Sequence changes in a nanobody against a Bacillales esterase/lipase

The target is an esterase/lipase from Bacillales: MKYFVEDIFLNGHKQAVLLLHSFTSNAKEMHYVAKMLHNKGYTSYAPNLAGHGASPEQLFASSMEQIWKHSRQAVQFLIDEKYEAITVIGQSLGGVLGIRLANEFPEVKALCIISSPVLERPVEGLEQRVVYYSKRYLQNRGSSEQELEAFLNNHFPRPEEKLIALQQFIVETGKQLHLLKQPLFLAKGMLDEPVFHQSIDIIEQTAQSNIIMKKQYDNSGHLITLGKERQLLTEDIIRFIDGIKKRTV

The starting nanobody, numbered sequentially like the target, is: QWQLVESGGGLVQAGGSLRLSCTASGRTVSGHPMGWYRQTAGNEREWVAYILRDGYTLYADSVKGRFTISRDNAKNTVYLQMNSLKPEDTAVYYCAAKVFYRLDGGTIRNRISWGQGTPVTVSS

Computed backbone of the complex, before any changes:
Amino acid sequence: MKYFVEDIFLNGHKQAVLLLHSFTSNAKEMHYVAKMLHNKGYTSYAPNLAGHGASPEQLFASSMEQIWKHSRQAVQFLIDEKYEAITVIGQSLGGVLGIRLANEFPEVKALCIISSPVLERPVEGLEQRVVYYSKRYLQNRGSSEQELEAFLNNHFPRPEEKLIALQQFIVETGKQLHLLKQPLFLAKGMLDEPVFHQSIDIIEQTAQSNIIMKKQYDNSGHLITLGKERQLLTEDIIRFIDGIKKRTV
Amino acid sequence: QWQLVESGGGLVQAGGSLRLSCTASGRTVSGHPMGWYRQTAGNEREWVAYILRDGYTLYADSVKGRFTISRDNAKNTVYLQMNSLKPEDTAVYYCAAKVFYRLDGGTIRNRISWGQGTPVTVSS
């Protein structure tokens, strides 16, 4: 029985687009956007981040260091495949990784940030995402509530330590926004929590990018790539990427 | 025309304090994100602090707890209060304003307007 999500790689003839999913998610979160970009001739690469796309045990065993290292390796893979220009598209955690990648790799020519945080949040909210992910995984296998509780106690005994590391990565990335110079696309879902709205506004105001496109999606929550406005989001991203050549010359 | 004029720099002994001022003309400071940068010879300008449109402030780790950025809308002025100064704070300090120009399709061109700079020397 298969419980894993495969990486998405759709080879095109234009620049490469690296699509990075949110915490506790997988490559399928980015599938619609990846496919639509590929239909426009872009190479689209949406990997599963370290510990994602499989069991909750693999997520619990992963570290923020491994997730960061894997995101760097994803960019390096595209460089090794001879893509000289890469656009990174990241949702939530994926956008936080995207900021760091854009600051590290000159081959990253543009960055799209969707619903990404740069402010500290209480770890309890992140804990509930891990619990929700584990519940859905185990319910798909027919597990009971007692089995879920035992599973979490056995495999996630120190949730706060891992989630504090994630939170520190987010906050530390926010301190690096003054280094960010690439053309920047920012998206917020208007039904998302205020902390994410404020984070997008901070990114807009502190980044050094000369060109910024900021879009609001009135009927979208946190995961815009999975919502009713995902087609509009993708059209806006394509317009942004296409427009860079006209503005950077 | 938009102009930024810094003042308040000078020579101070380690442990001392200075208050830098950046007075704007042509535009209001409340309408723009404002910041302070500093530069030593041979290096790129280093970010020090921001004050955002809503008053939210951000600081570089090297100055957090010692420096305070603030805004006086009535005087159209942004301040940098520098306390507990160290010799490594020696630099030319620049006021910066982010100016946004609307383009098509919700795109904004972001430009940075700079003041002339004010030198600060912290002797040991």

Every structure and binding outcome here comes from computational prediction rather than measurement.

Per the model, Y50P probably impairs recognition of the target. In the binder's CDR2, Tyr50 rests against target Thr206 and hydrogen-bonds to its backbone. Proline keeps the packing but has no hydroxyl to donate that bond. Binder Tyr37 also loses its bond to target Gln208, suggesting a wider disturbance. The start remains the running best.

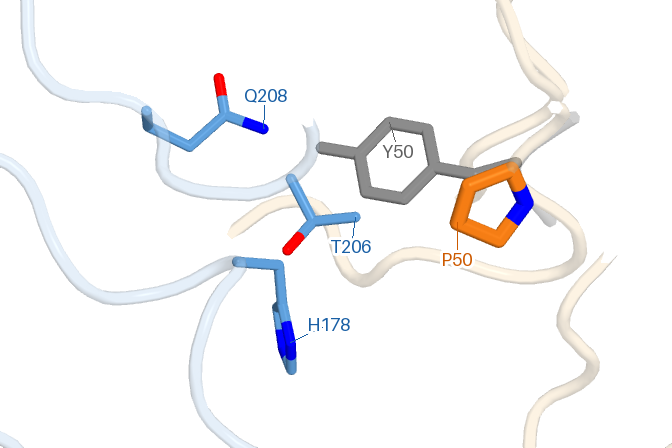
Y50P, with the old side chain gray, the new one orange, and target His178, Thr206 and Gln208 blue. In every panel, a dashed line is a polar contact in that particular model; the text counts only contacts that most of the models share.

For Y56N with G106E, the takeaway is that predicted binding holds steady. Asparagine gives up binder Tyr56's packing against target Leu119 and Ile202, while the CDR3 glutamate forms salt bridges to target Lys215 and Arg239 but approaches the like-charged Asp236. Gains and losses may cancel, and neither mutation is kept.

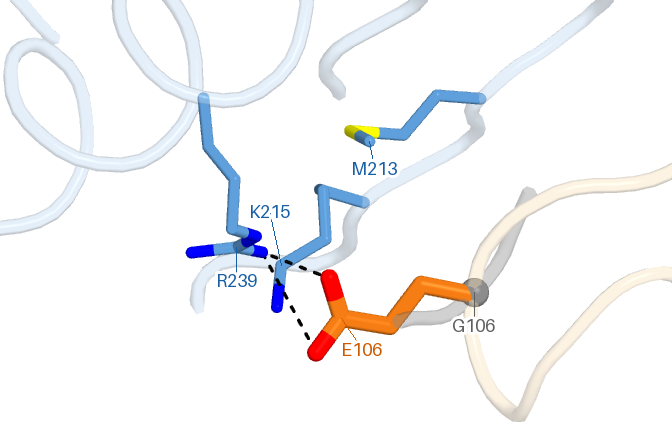
G106E beside target Met213, Lys215 and Arg239.

Applied to this binder, R109S is predicted to be neutral. In CDR3, arginine's packing against target Ile211 gives way to a serine hydrogen bond with the backbone of target Asn210, apparently an even trade. The running best is unchanged.

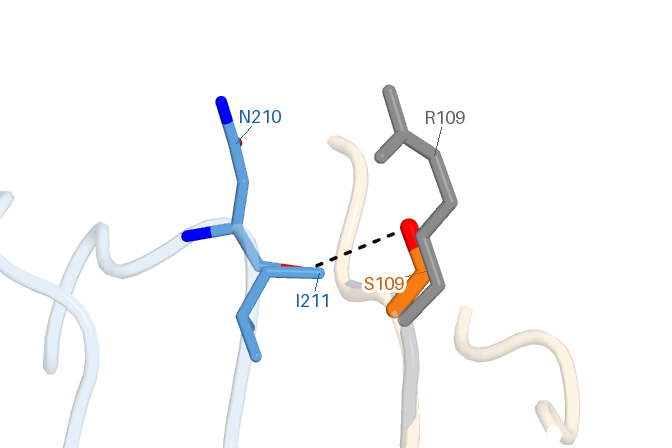
R109S beside target Asn210 and Ile211.

At the same position, R109L boosts predicted binding. Leucine only grazes target Asn210 and Ile211, so its own contacts explain little. However, binder Gly106 gains a backbone hydrogen bond to target Lys214, so leucine may help the loop align with the target strand. This design becomes the running best.

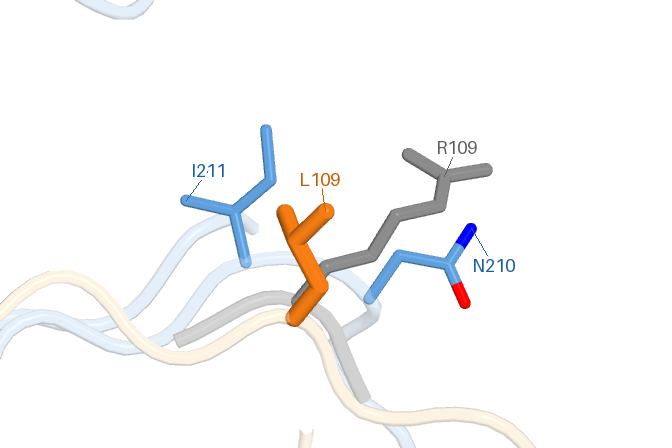
R109L beside target Asn210 and Ile211.

The Y56R variant gives predicted affinity on a par with the running best. Arginine in CDR2 loses tyrosine's contact with target Leu119 but still lies against Ile202, where its long aliphatic stem may substitute for the ring. Tyrosine stays.

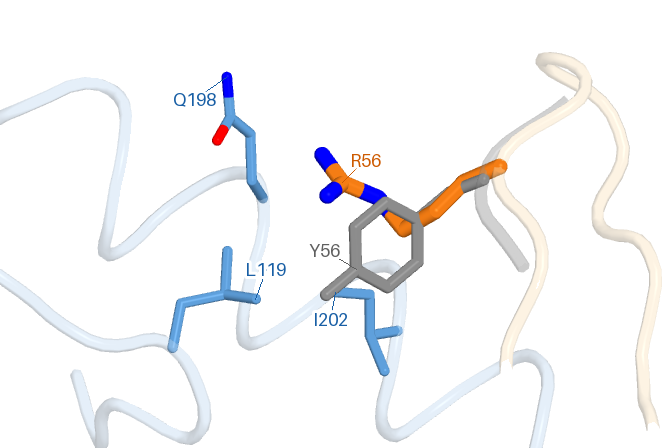
Y56R near target Leu119, Gln198 and Ile202.

According to the model, T107I probably enhances recognition. The CDR3 threonine makes only glancing contacts, whereas isoleucine packs against target Met213, and neighbouring binder Ile108 gains contact with target Lys214. Isoleucine retains threonine's strand-friendly branching and offers a nonpolar surface that plausibly suits methionine better. It joins R109L in the running best.

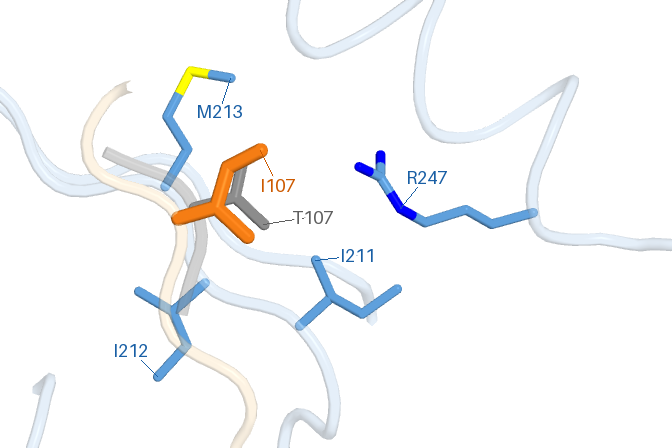
T107I near target Ile211, Ile212, Met213 and Arg247.

For Y56R on this new background, computed binding holds steady. Arginine again keeps contact with target Ile202 and lets go of Leu119, which suggests that the latter contact is dispensable. The mutation is not carried forward.

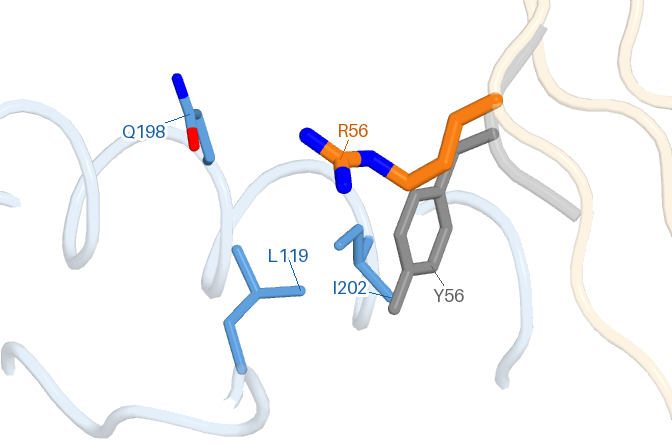
Y56R with target Leu119, Gln198 and Ile202.

L58E is predicted to be detrimental to binding. The CDR2 leucine brushes target Ile202 and Thr206, while glutamate lies against target Lys175 without forming a salt bridge. The cost may come from partly burying an unpaired charge. The running best keeps leucine.

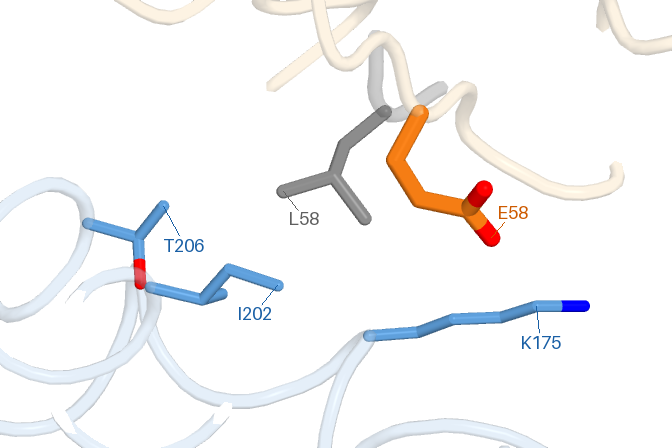
L58E near target Lys175, Ile202 and Thr206.

In this binder, K98T sharply reduces predicted binding. Lys98 in CDR3 hydrogen-bonds to the backbone of target Gln205, Thr206 and Ala207 at the end of a helix, where exposed carbonyls welcome a positive charge. Threonine is probably too short to do this, but the mutant cannot be placed reliably on the target, so its contacts are unknown. Lysine stays.

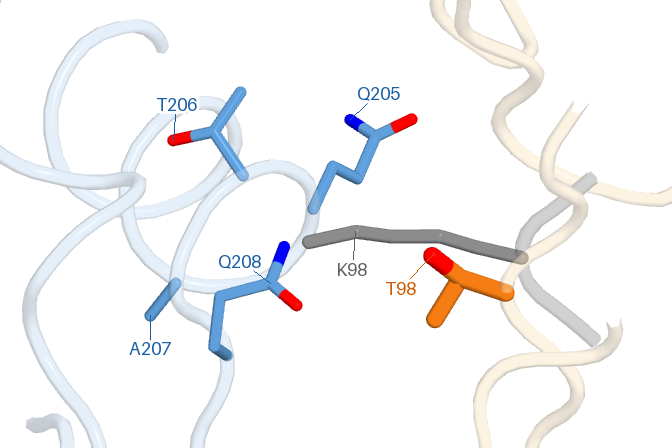
K98T with target Gln205, Thr206, Ala207 and Gln208.

The variant combining G105M and I108Y shows a predicted loss of affinity. In CDR3, methionine reaches target Arg239, but glycine's backbone bond to target Lys215 disappears. Tyrosine adds a hydrogen bond to target Glu204 while losing isoleucine's packing against Lys214, and binder Gly106 loses its backbone bond too. Either mutation could be loosening the strand pairing, and both are dropped.

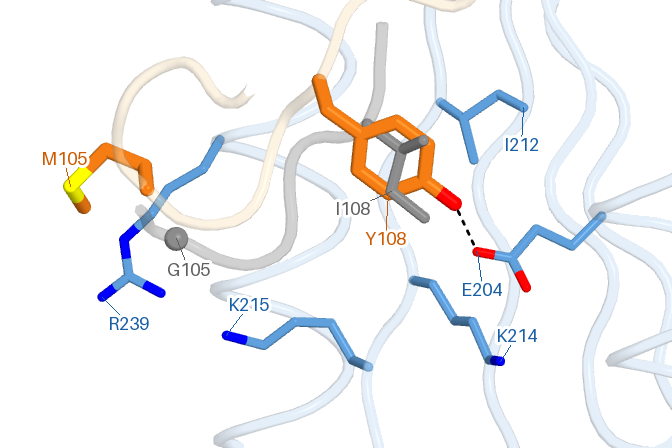
G105M and I108Y with target Glu204, Ile212, Lys214, Lys215 and Arg239.

Per the model, F100S with Y101R probably enhances recognition. Binder Phe100 only skims target Glu204 and Gln205, and neither Tyr101 nor the new CDR3 residues make a lasting contact. The effect may be indirect: binder Lys98 trades its bond to the backbone of target Thr206 for one to Glu204 and packs against Gln205. Both mutations enter the running best, with their contributions unresolved.

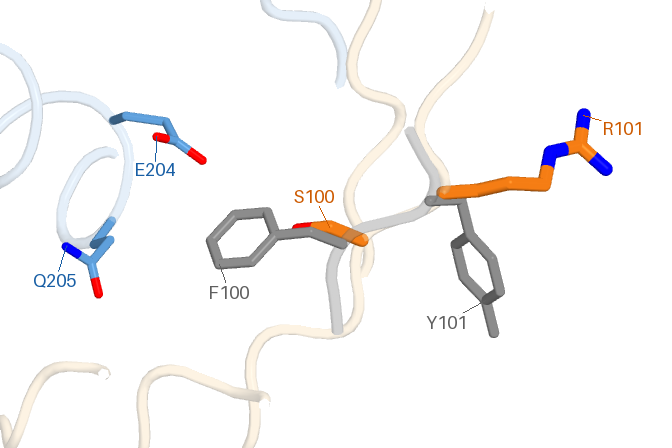
F100S and Y101R near target Glu204 and Gln205.

The takeaway for G106E alone is that predicted binding deteriorates. Glutamate forms salt bridges with target Lys215 and Arg239, but the loop's backbone bonds to target Lys214 and Lys215 vanish, as does binder Arg102's salt bridge to target Glu204. Glycine's flexibility may matter more now than in the starting design, which has no bond from it to Lys214 to lose. Glycine stays.

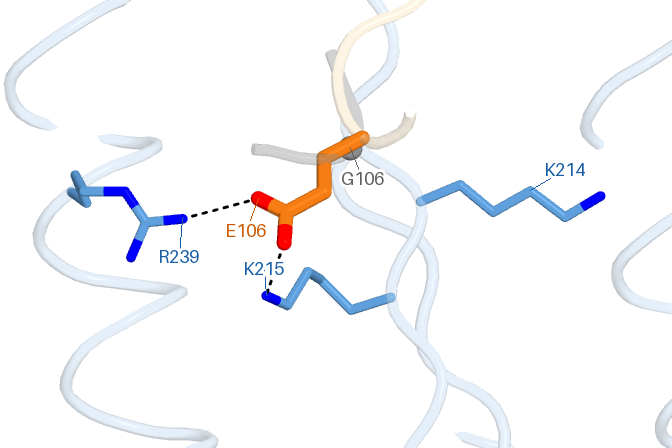
G106E beside target Lys214, Lys215 and Arg239.

Applied to the running best, Y56F is predicted to be neutral. Phenylalanine covers target Leu119 and Ile202 just as tyrosine does, so the hydroxyl appears to contribute little. The mutation is not adopted.

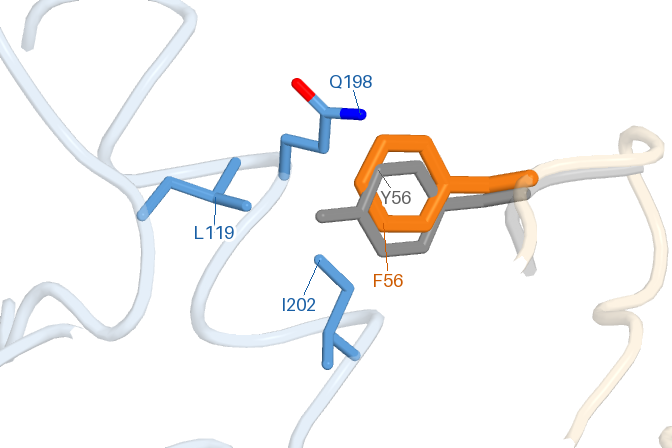
Y56F near target Leu119, Gln198 and Ile202.

Together, P33Y and I107M reduce modelled binding. In CDR1, proline's contact with target Gln205 becomes a tyrosine contact with Thr206, and binder Tyr37 loses its bond to target Gln208. Methionine, like isoleucine, meets target Met213. Crowding by the ring or loss of branching in CDR3 could be responsible, and neither mutation is kept.

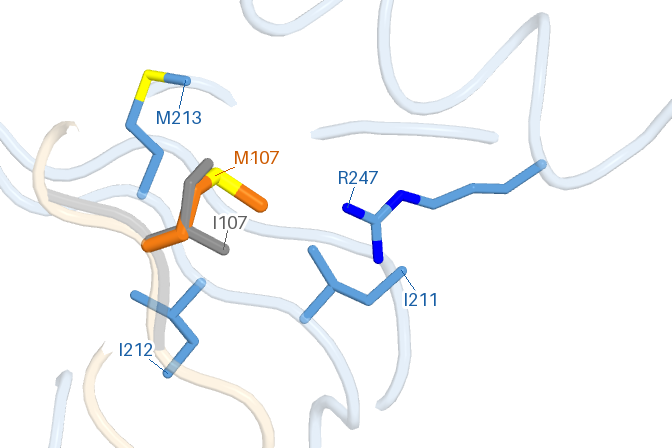
I107M near target Ile211, Ile212, Met213 and Arg247.

The variant carrying L52Y and N110Y shows a large predicted loss of affinity. Binder Tyr52 keeps leucine's helix contacts and adds a hydrogen bond to target Thr206. Binder Tyr110 bonds to target Glu204 but forfeits asparagine's bond to the backbone of target Ser209. Meanwhile, binder Lys98 loses its bond to target Gln205, and binder Arg102 its salt bridge. The added bulk may displace these neighbours, though neither mutation can be singled out. Both are discarded.

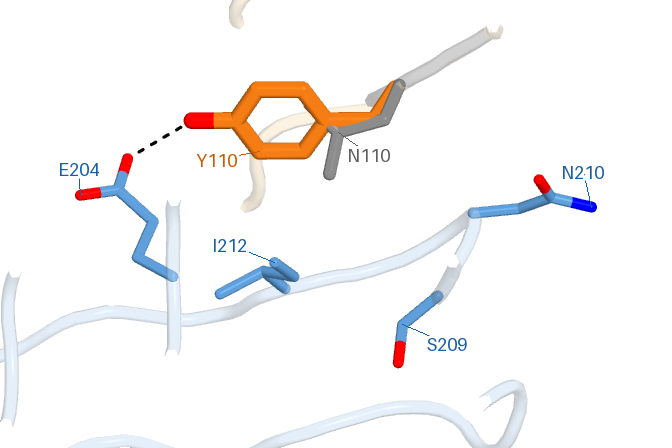
N110Y with target Glu204, Ser209, Asn210 and Ile212.

In the model, I108Y alone probably impairs recognition. The backbone bond to target Ile212 survives, but isoleucine's packing against target Glu204, Ile212 and Lys214 is lost, along with binder Arg102's salt bridge. This site seems to fit a compact branched side chain better than a ring, and isoleucine stays.

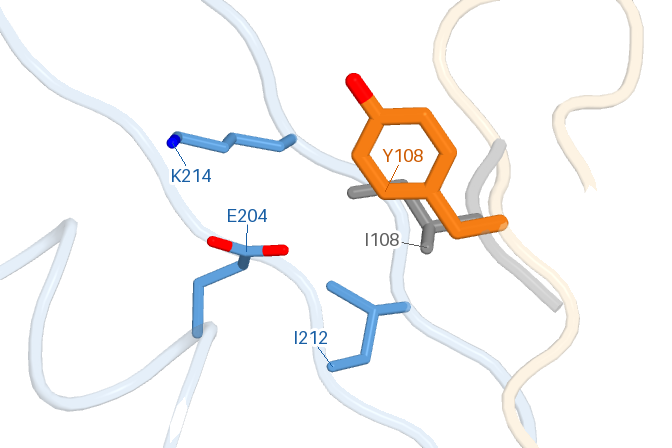
I108Y beside target Glu204, Ile212 and Lys214.

For K98L with G106E, predicted binding deteriorates greatly. Leucine touches target Gln205 but cannot make lysine's hydrogen bonds to the helix end. Glutamate bridges to target Lys215 and Arg239, this time keeping the backbone bond to Lys214. The earlier single mutations suggest that losing lysine is the larger cost. Neither change is kept.

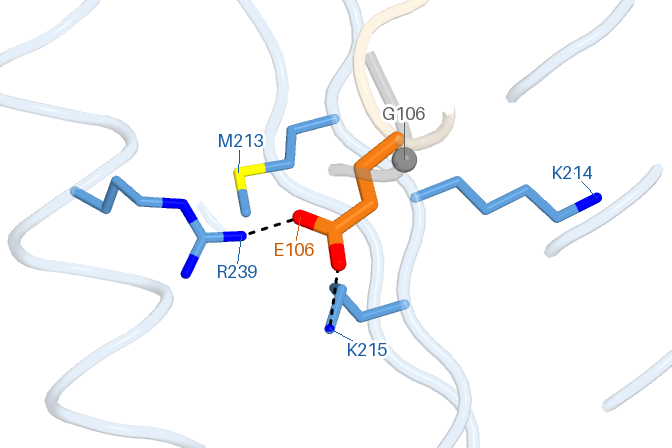
G106E with target Met213, Lys214, Lys215 and Arg239.

The best design overall carries F100S, Y101R, T107I and R109L, has a confidently modelled interface, and is predicted to bind far better than the start: QWQLVESGGGLVQAGGSLRLSCTASGRTVSGHPMGWYRQTAGNEREWVAYILRDGYTLYADSVKGRFTISRDNAKNTVYLQMNSLKPEDTAVYYCAAKVSRRLDGGIILNRISWGQGTPVTVSS

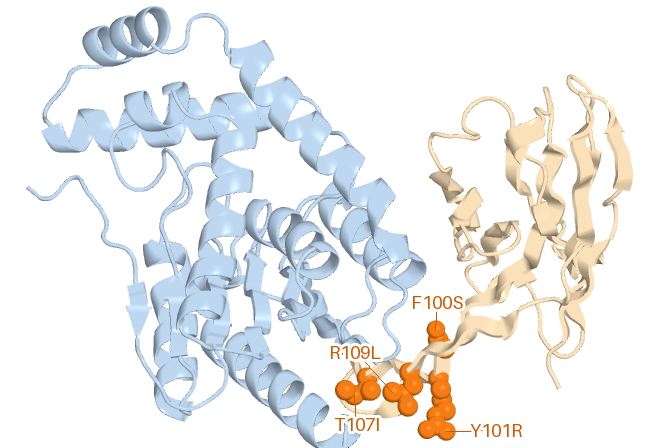
The final complex, with the target pale blue, the binder pale orange, and side chains that differ from the start as orange spheres.

The predictions favor a binder that grips both the helix ending at target Thr206 and the strand that follows. At the helix, they call for the long, positive side chain of binder Lys98, supported by the hydrogen-bonding ring of Tyr50, the nonpolar Leu52, and Arg102 paired with target Glu204. Along the strand, they favor backbone bonds from binder Gly105, Gly106, Ile108 and Asn110, with branched nonpolar side chains at 107 to 109. Binder Ser100 and Arg101 are favored as a pair, and position 56 accepts tyrosine, phenylalanine or arginine.

The changes to avoid in the binder are removal of Lys98, proline at 50, glutamate at 58 or on its own at 106, tyrosine at 108, and the pairs L52Y with N110Y and P33Y with I107M. In these predictions, new side-chain contacts seldom repay the loss of hydrogen bonds to the target's backbone.